Client: The target is a Cro/Cl family transcriptional regulator: MKNRLKVLRAERDWTQAQLAEALQVSRQTVNAIEKGKFDPSLPLAFRAARLFGLPIEQIFSDDRADVGDDVDL

The starting antibody Fv is: VH: QVQLQESGPGLVKPSQTLSLTCSFSGFSLDTIDHGVGWIRQPSGKGLEWLAHILYPGLKTYNPSLKSRLTISKDTSKNQVSLKITSVTAADTAVYFCAHLNLRELSLDYWGQGTLVTVSS VL: DIQMTQSTSSLSASVGDRVTITCRASQSISGYLNWYQQKPGKAVKLLIYYASTLQSGVPSRFSGSGSGTDYTLTISSLQQEDFATYFCQQAWYGPFTFGQGTKLEIK

The two are predicted to dock like this:
Amino acid sequence: MKNRLKVLRAERDWTQAQLAEALQVSRQTVNAIEKGKFDPSLPLAFRAARLFGLPIEQIFSDDRADVGDDVDL
Amino acid sequence: QVQLQESGPGLVKPSQTLSLTCSFSGFSLDTIDHGVGWIRQPSGKGLEWLAHILYPGLKTYNPSLKSRLTISKDTSKNQVSLKITSVTAADTAVYFCAHLNLRELSLDYWGQGTLVTVSS
Amino acid sequence: DIQMTQSTSSLSASVGDRVTITCRASQSISGYLNWYQQKPGKAVKLLIYYASTLQSGVPSRFSGSGSGTDYTLTISSLQQEDFATYFCQQAWYGPFTFGQGTKLEIK
């Protein structure tokens, strides 16, 4: 799962600690998500969308966008 | 019931700082479901989003104005403030605050607005 | 920035008319579009969010439609209290931007 968490946070001059507090997770969790080492749960992804005031699709995307052309099931 | 009311100076001289206060009731900035935004409208013109603030103090600014804007909250008073530095005649407008419904991504309740005139 | 264009700045109509107001985005906004009503001396009122969802307390004569870049607000039978200025606003990507407004006048 690709995400724009770091870019969107940096645009707003938010710290990882501030974002973590608002999301009710550890700063370690925010850092791991930003680095792509951990995918957020769906509830956490929706909380992030609300904080940024953006559609969830603007923050998180499926990193299989270039693979799905031949899905036939 | 959600209600918001703006207050401001009415008249500000060029190069000074414009300070606005939004007092609200019917919600608190204590969850990520709620924000308070500032929007302005010059006479006979369209609406321009300026900034919003949400729990626990996260702030978002219009990038074209970011260097001149400061938004802040006083949670104990249910108030949000906006400051605009180095004002010019282009900052003359009606200023609105509004409740940002973060579940709907909409400004579902607005204050009635306060006119601020920048004049020598 | 996503620009929102309301090509008609002023529209004249009579009570009972069906009125359509259009809004175009400079790029696809995937249905993240809101409609607002503004009357002089009154607070701005949300009518519709997410292109077609009617805000609580808004009369059912108001409806919204559209997708991609093209969106429409419809008033099915215009009432005296509907003469106002109508703004669209995209909620897809910051900064959130408004159309220039369409003033609906009685005639």

Where do they meet?

Consultant: At a largely helical site that includes the target's Arg12, Trp14 and Ala22 and runs from Arg47 to Gln58. Binder residues carry HC or LC, for heavy or light chain, and unlabelled residues are the target's. Numbering is sequential along each chain. Every structure and every effect on binding here is computed rather than measured.

Client: What does HC arginine 103 to glutamine do?

Consultant: Predicted binding is about the same, so the start remains the incumbent, the best design so far. This CDR-H3 arginine lies against the like-charged Arg50, which glutamine only grazes. Any relief from repulsion may be offset by contacts lost elsewhere with Leu54 and Pro55.

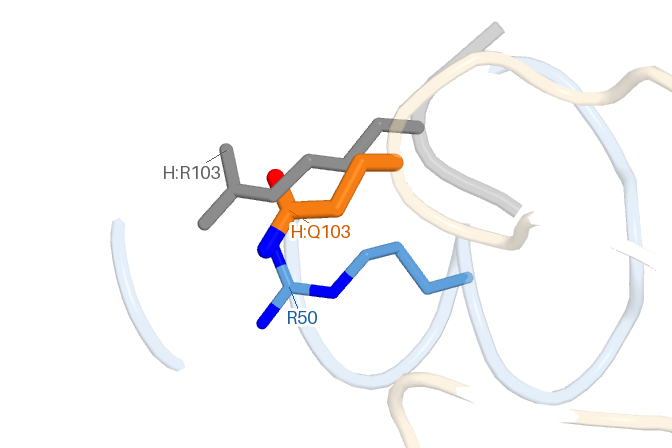
HC arginine 103 to glutamine beside Arg50, with the old side chain gray, the new one orange and the target's residues blue. Dashes in these pictures mark polar contacts in a single prediction; the discussion ignores those that don't recur across predictions.

Client: And HC leucine 105 to phenylalanine?

Consultant: It ties with the incumbent, which stays. Leucine, in CDR-H3, covers the loop residues Gly53, Leu54 and Pro55, while phenylalanine shifts to Ala49, Arg50 and Gly53. HC Asp33 loses its salt bridge to Arg50, but LC Tyr93 gains contact with Leu54, suggesting an even trade overall.

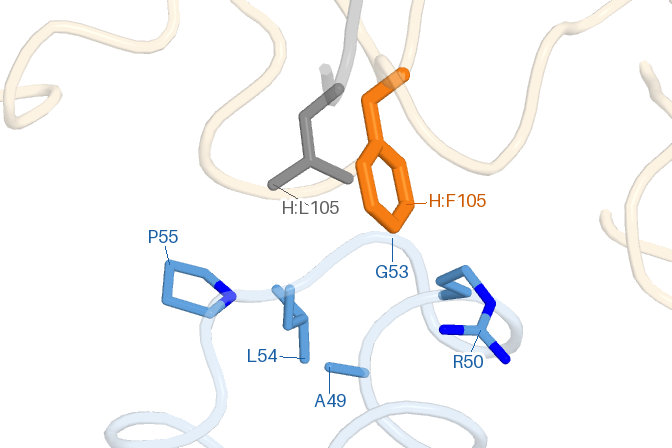
HC leucine 105 to phenylalanine, with Ala49, Arg50, Gly53, Leu54 and Pro55.

Client: What about HC proline 56 to alanine with HC leucine 105 to glycine?

Consultant: That mutant is a poorer predicted binder and is dropped. The CDR-H2 proline rests on Glu21 and Ala22, and the leucine on the Gly53 loop. The mutant has no reliable modelled placement, so lost nonpolar surface and floppier loops are only plausible causes.

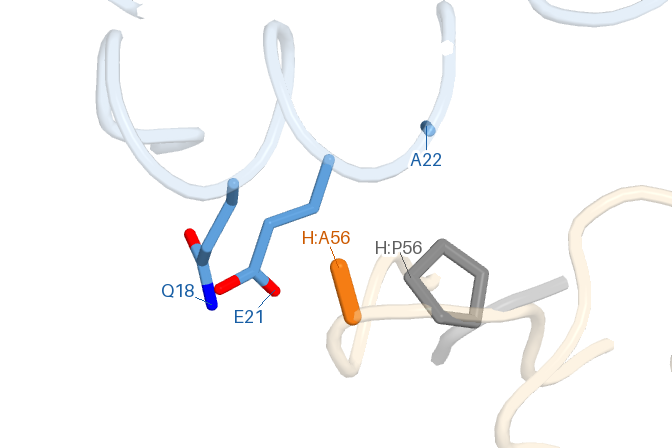
HC proline 56 to alanine, with Gln18, Glu21 and Ala22.

Client: HC leucine 54 to alanine?

Consultant: This is a far better predicted binder and becomes the incumbent. The CDR-H2 leucine presses against the target's Leu51, whereas alanine makes no consistent contact. The contacts don't explain the gain, though the larger side chain may crowd the interface.

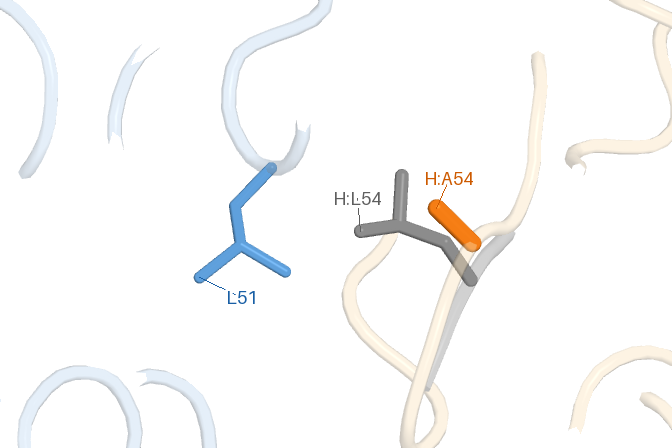
HC leucine 54 to alanine beside Leu51.

Client: How does HC isoleucine 32 to tryptophan fare?

Consultant: It is a far poorer predicted binder, so isoleucine stays. Either residue at this CDR-H1 position meets Arg47, Arg50 and Leu51, but with tryptophan, HC Thr60 leaves Arg12 and HC Leu102 leaves Arg50. The big ring may disturb how the binder sits against the helix.

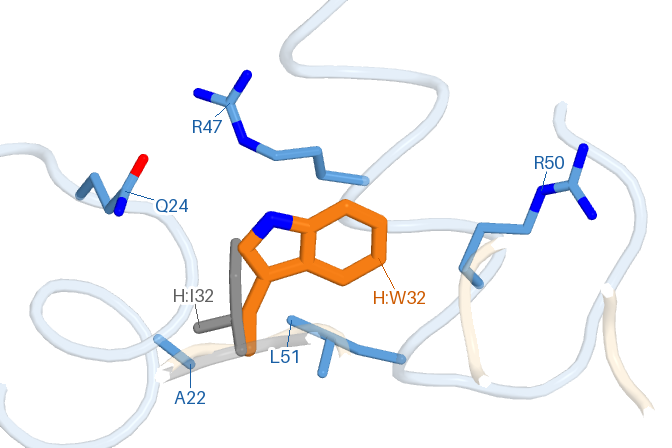
HC isoleucine 32 to tryptophan near Arg47, Arg50 and Leu51, with the old binder laid onto the new pose.

Client: LC tyrosine 93 to asparagine?

Consultant: The mutant is a better predicted binder and takes over as incumbent. Tyrosine, in CDR-L3, hydrogen-bonds to Arg4 and leans on Gln58, while asparagine just brushes Leu54 and Gln58. HC Thr60 gains a hydrogen bond to Arg12, so less bulk here may let other parts settle.

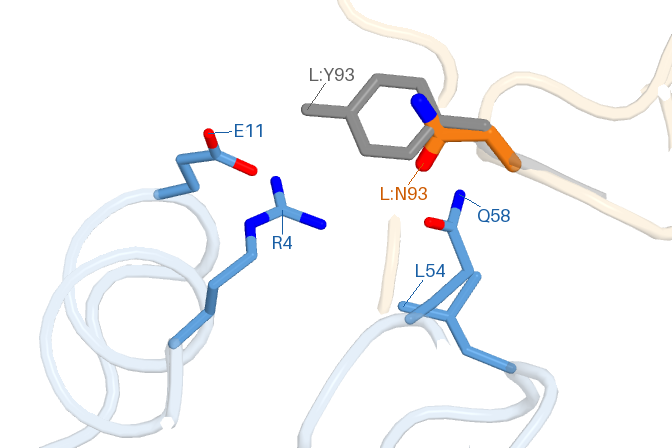
LC tyrosine 93 to asparagine, with Arg4, Glu11, Leu54 and Gln58.

Client: What happens with HC isoleucine 32 to serine?

Consultant: Predicted binding hardly moves, and the incumbent stands. Serine gives up Arg47, keeps Leu51, and hydrogen-bonds to Arg50 where isoleucine lies against it. The polar bond seems to compensate for the lost packing.

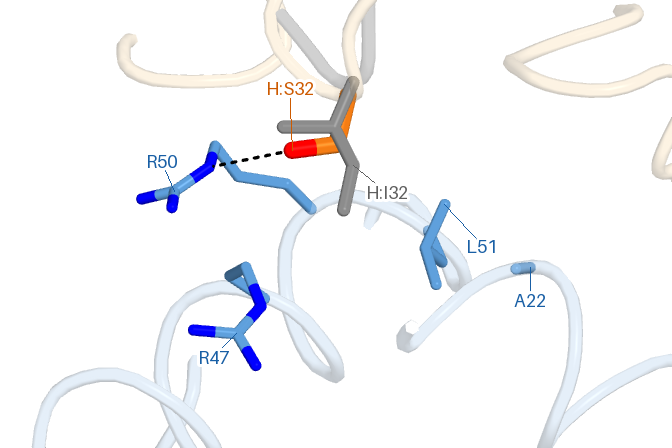
HC isoleucine 32 to serine, with Arg47, Arg50 and Leu51.

Client: And LC glycine 94 to histidine?

Consultant: That gives a better predicted binder, the new incumbent. Glycine scarcely reaches Leu54. Histidine extends from CDR-L3 to lie against Gly53 and Leu54, hydrogen-bonding to Arg12 and the Gly53 backbone. A ring with polar nitrogens appears to suit this mixed surface, even though LC Phe96 loses touch with Leu54.

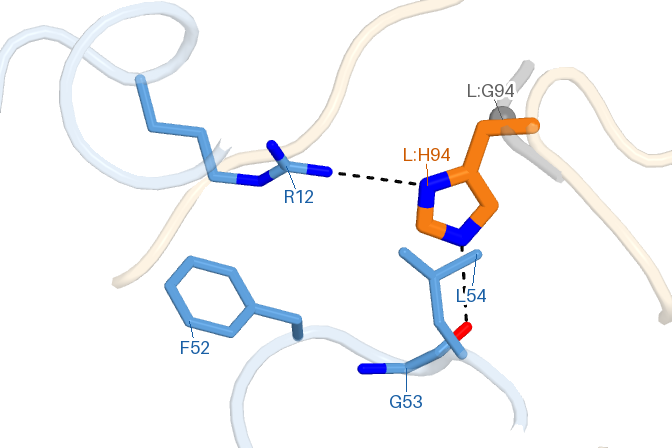
LC glycine 94 to histidine, with Arg12, Phe52, Gly53 and Leu54.

Client: HC leucine 105 to aspartate?

Consultant: It is a far poorer predicted binder and is discarded. Leucine covers Gly53, Leu54 and Pro55, but the mutant cannot be placed with confidence, so its contacts are unknown. Burying a charge against that nonpolar patch would probably be costly.

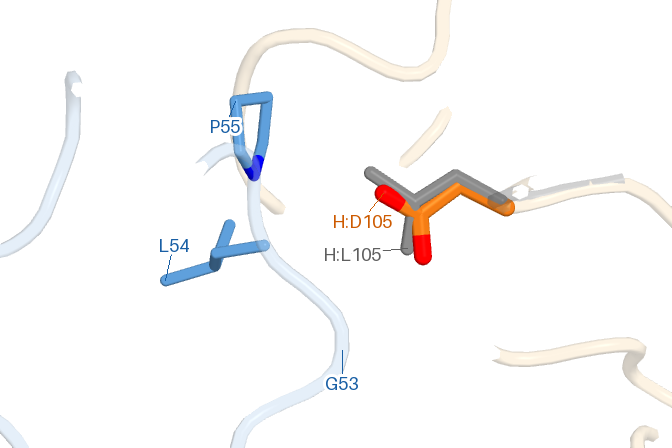
HC leucine 105 to aspartate near Gly53, Leu54 and Pro55, with the mutant laid onto the earlier design's pose.

Client: What of HC alanine 54 to leucine with HC threonine 60 to asparagine?

Consultant: The pair makes a poorer predicted binder, and neither change is kept. Leucine again presses on Leu51, which alanine only skims, and asparagine preserves threonine's hydrogen bond to Arg12. Nearby in CDR-H2, HC Pro56 and HC Leu58 lose contacts. The earlier alanine result points to leucine as the cause, but asparagine is not assessed alone.

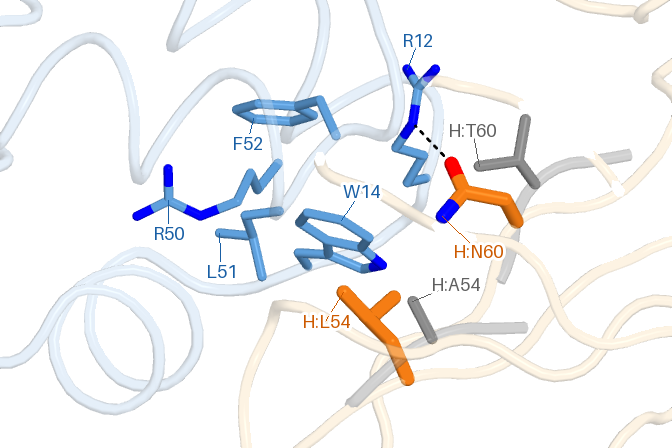
HC alanine 54 to leucine and HC threonine 60 to asparagine, with Arg12, Trp14 and Leu51.

Client: HC histidine 52 to phenylalanine with HC leucine 105 to valine?

Consultant: This is a far poorer predicted binder, so the incumbent holds. Either ring at HC 52, in CDR-H2, only grazes the target's Phe52 and Gly53. Valine loses Pro55 and hardly reaches Gly53 and Leu54. Its shorter reach may be responsible, though losing histidine's polarity could matter too.

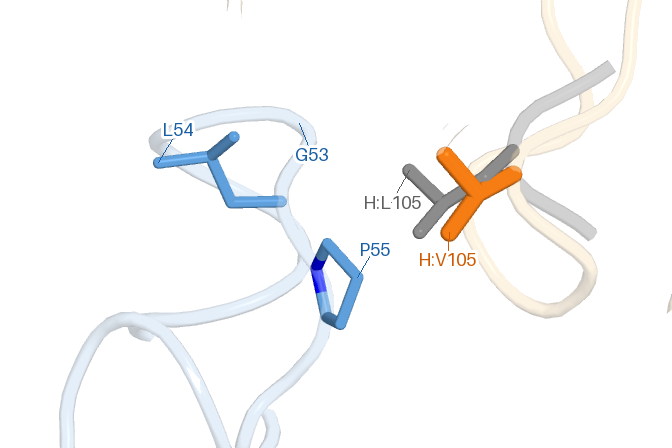
HC leucine 105 to valine, with Gly53, Leu54 and Pro55.

Client: How about HC proline 56 to leucine with HC arginine 103 to glutamate?

Consultant: It is a comparable predicted binder and is not adopted. Leucine adds Glu21 to proline's contacts with Trp14 and Ala22, and glutamate replaces the like-charge pairing at Arg50 with a salt bridge. Both look favorable, so the contacts leave the tie unexplained.

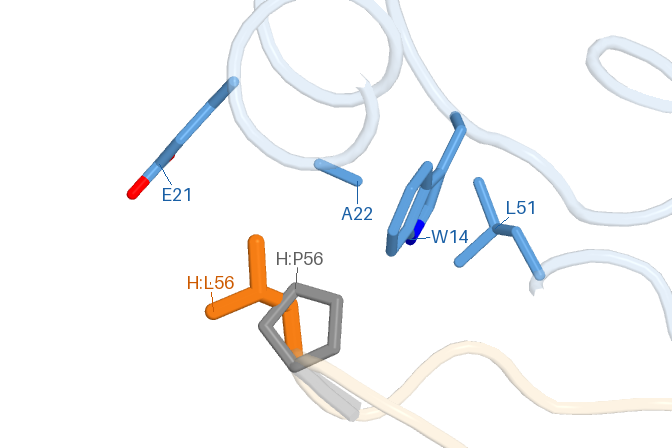
HC proline 56 to leucine, with Trp14, Glu21 and Ala22.

Client: HC leucine 58 to alanine?

Consultant: Predicted binding is level, and leucine remains. From CDR-H2 it touches Arg12, Trp14, Leu51 and Phe52. Alanine retains Trp14 and Leu51, perhaps the part that matters. Arg12 also swaps a hydrogen bond with LC His94 for one with the HC Lys59 backbone.

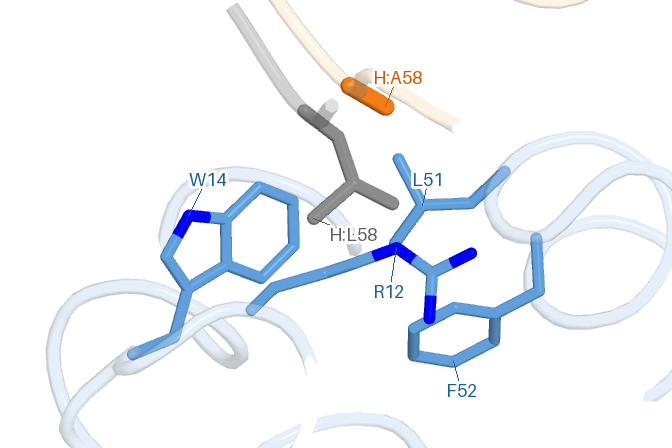
HC leucine 58 to alanine, with Arg12, Trp14, Leu51 and Phe52.

Client: And HC arginine 103 to tyrosine?

Consultant: It is neither a better nor a poorer predicted binder, so the incumbent stays. Tyrosine removes the positive charge beside Arg50 but also most of the contact. As with glutamine, those effects may cancel, or the position may simply contribute little.

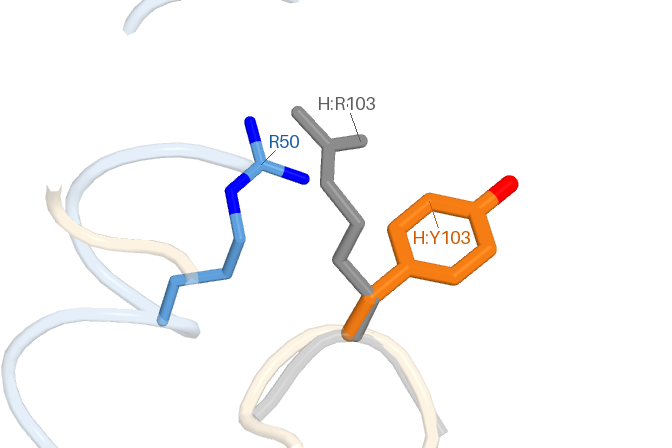
HC arginine 103 to tyrosine beside Arg50.

Client: What does LC asparagine 93 to tryptophan do?

Consultant: It yields a poorer predicted binder, and asparagine is kept. Tryptophan lies against Arg4, Leu8, Leu54 and Gln58, where asparagine touches very little. However, amid other shifts, HC Pro56 loses Trp14 and HC Leu58 loses Arg12 and Phe52. Together with the tyrosine result, this suggests that a large aromatic here compromises the fit elsewhere.

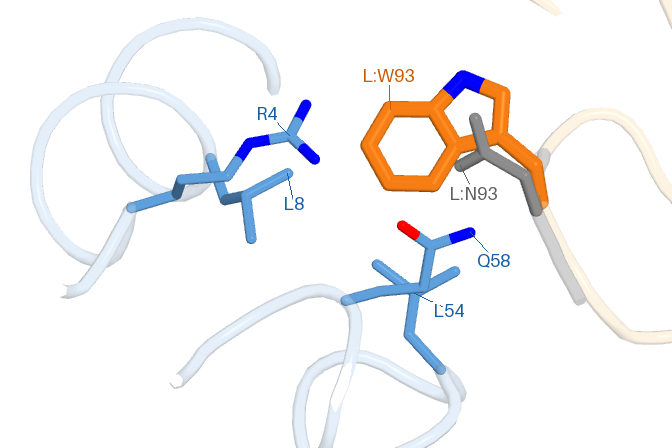
LC asparagine 93 to tryptophan, with Arg4, Leu8, Leu54 and Gln58.

Client: HC isoleucine 32 to tryptophan with HC leucine 102 to glutamine?

Consultant: The mutant is a far poorer predicted binder and is set aside. Tryptophan keeps Arg47 and Arg50 and adds Gln24. Glutamine, in CDR-H3, rests on Arg50 as leucine does and also hydrogen-bonds to its backbone. Tryptophan is the likely cause, given its effect alone, and glutamine's own effect is unknown.

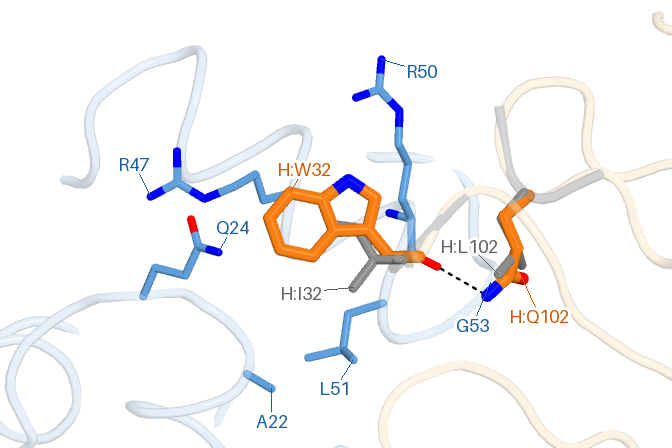
HC isoleucine 32 to tryptophan and HC leucine 102 to glutamine, with Gln24, Arg47 and Arg50.

Client: HC glycine 35 to glutamine with HC leucine 102 to threonine?

Consultant: This one is a better predicted binder and becomes the incumbent. Glycine, in CDR-H1, has no lasting contact, while glutamine hydrogen-bonds to the backbone of Arg50 and Leu51. Threonine maintains leucine's contact with Arg50. An amide suits exposed backbone near a helix end, but the gain belongs to the pair, since neither change appears alone.

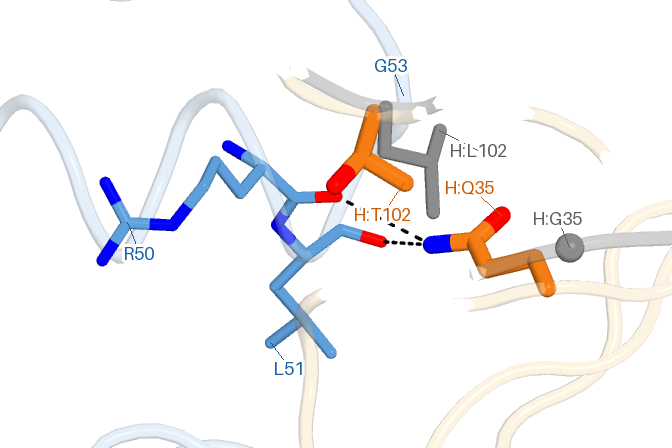
HC glycine 35 to glutamine and HC leucine 102 to threonine, with Arg50, Leu51 and Gly53.

Client: Which design comes out best overall?

Consultant: That incumbent, which carries HC Gln35, HC Ala54, HC Thr102, LC Asn93 and LC His94. It is a far better predicted binder than the start, with a confidently modelled interface. Its sequence is: VH: QVQLQESGPGLVKPSQTLSLTCSFSGFSLDTIDHQVGWIRQPSGKGLEWLAHIAYPGLKTYNPSLKSRLTISKDTSKNQVSLKITSVTAADTAVYFCAHLNTRELSLDYWGQGTLVTVSS VL: DIQMTQSTSSLSASVGDRVTITCRASQSISGYLNWYQQKPGKAVKLLIYYASTLQSGVPSRFSGSGSGTDYTLTISSLQQEDFATYFCQQAWNHPFTFGQGTKLEIK

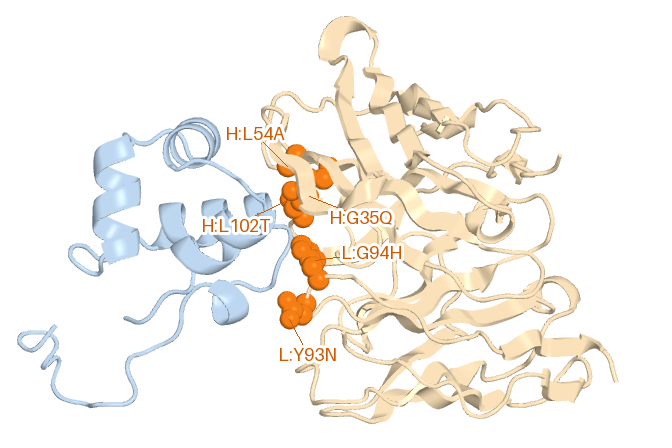
The whole final complex, target pale blue and binder pale orange, with side chains that differ from the start as orange spheres.

Client: So what does this target want from a binder?

Consultant: The predictions favor a sizeable nonpolar side chain at HC 105, leucine or phenylalanine, by the Gly53 loop. They also favor polar groups that reach the target's backbone: LC His94, and HC Gln35 when paired with HC Thr102. Less bulk is preferred at HC 54 and LC 93, where alanine and asparagine do well despite minimal contact. HC 32 accepts isoleucine or serine, HC 58 accepts leucine or alanine, and HC 103 shows no clear preference.

The modelled interface also rests on salt bridges from HC Asp33 to Arg50 and HC Lys66 to Asp13, and on the rings of LC Tyr32 and LC Trp92 against Pro55, though no mutant probes those positions.

The predictions argue against tryptophan at HC 32, leucine at HC 54, large aromatics at LC 93 and aspartate at HC 105. Glycine and valine at HC 105 are suspect too, though that evidence comes only from paired changes.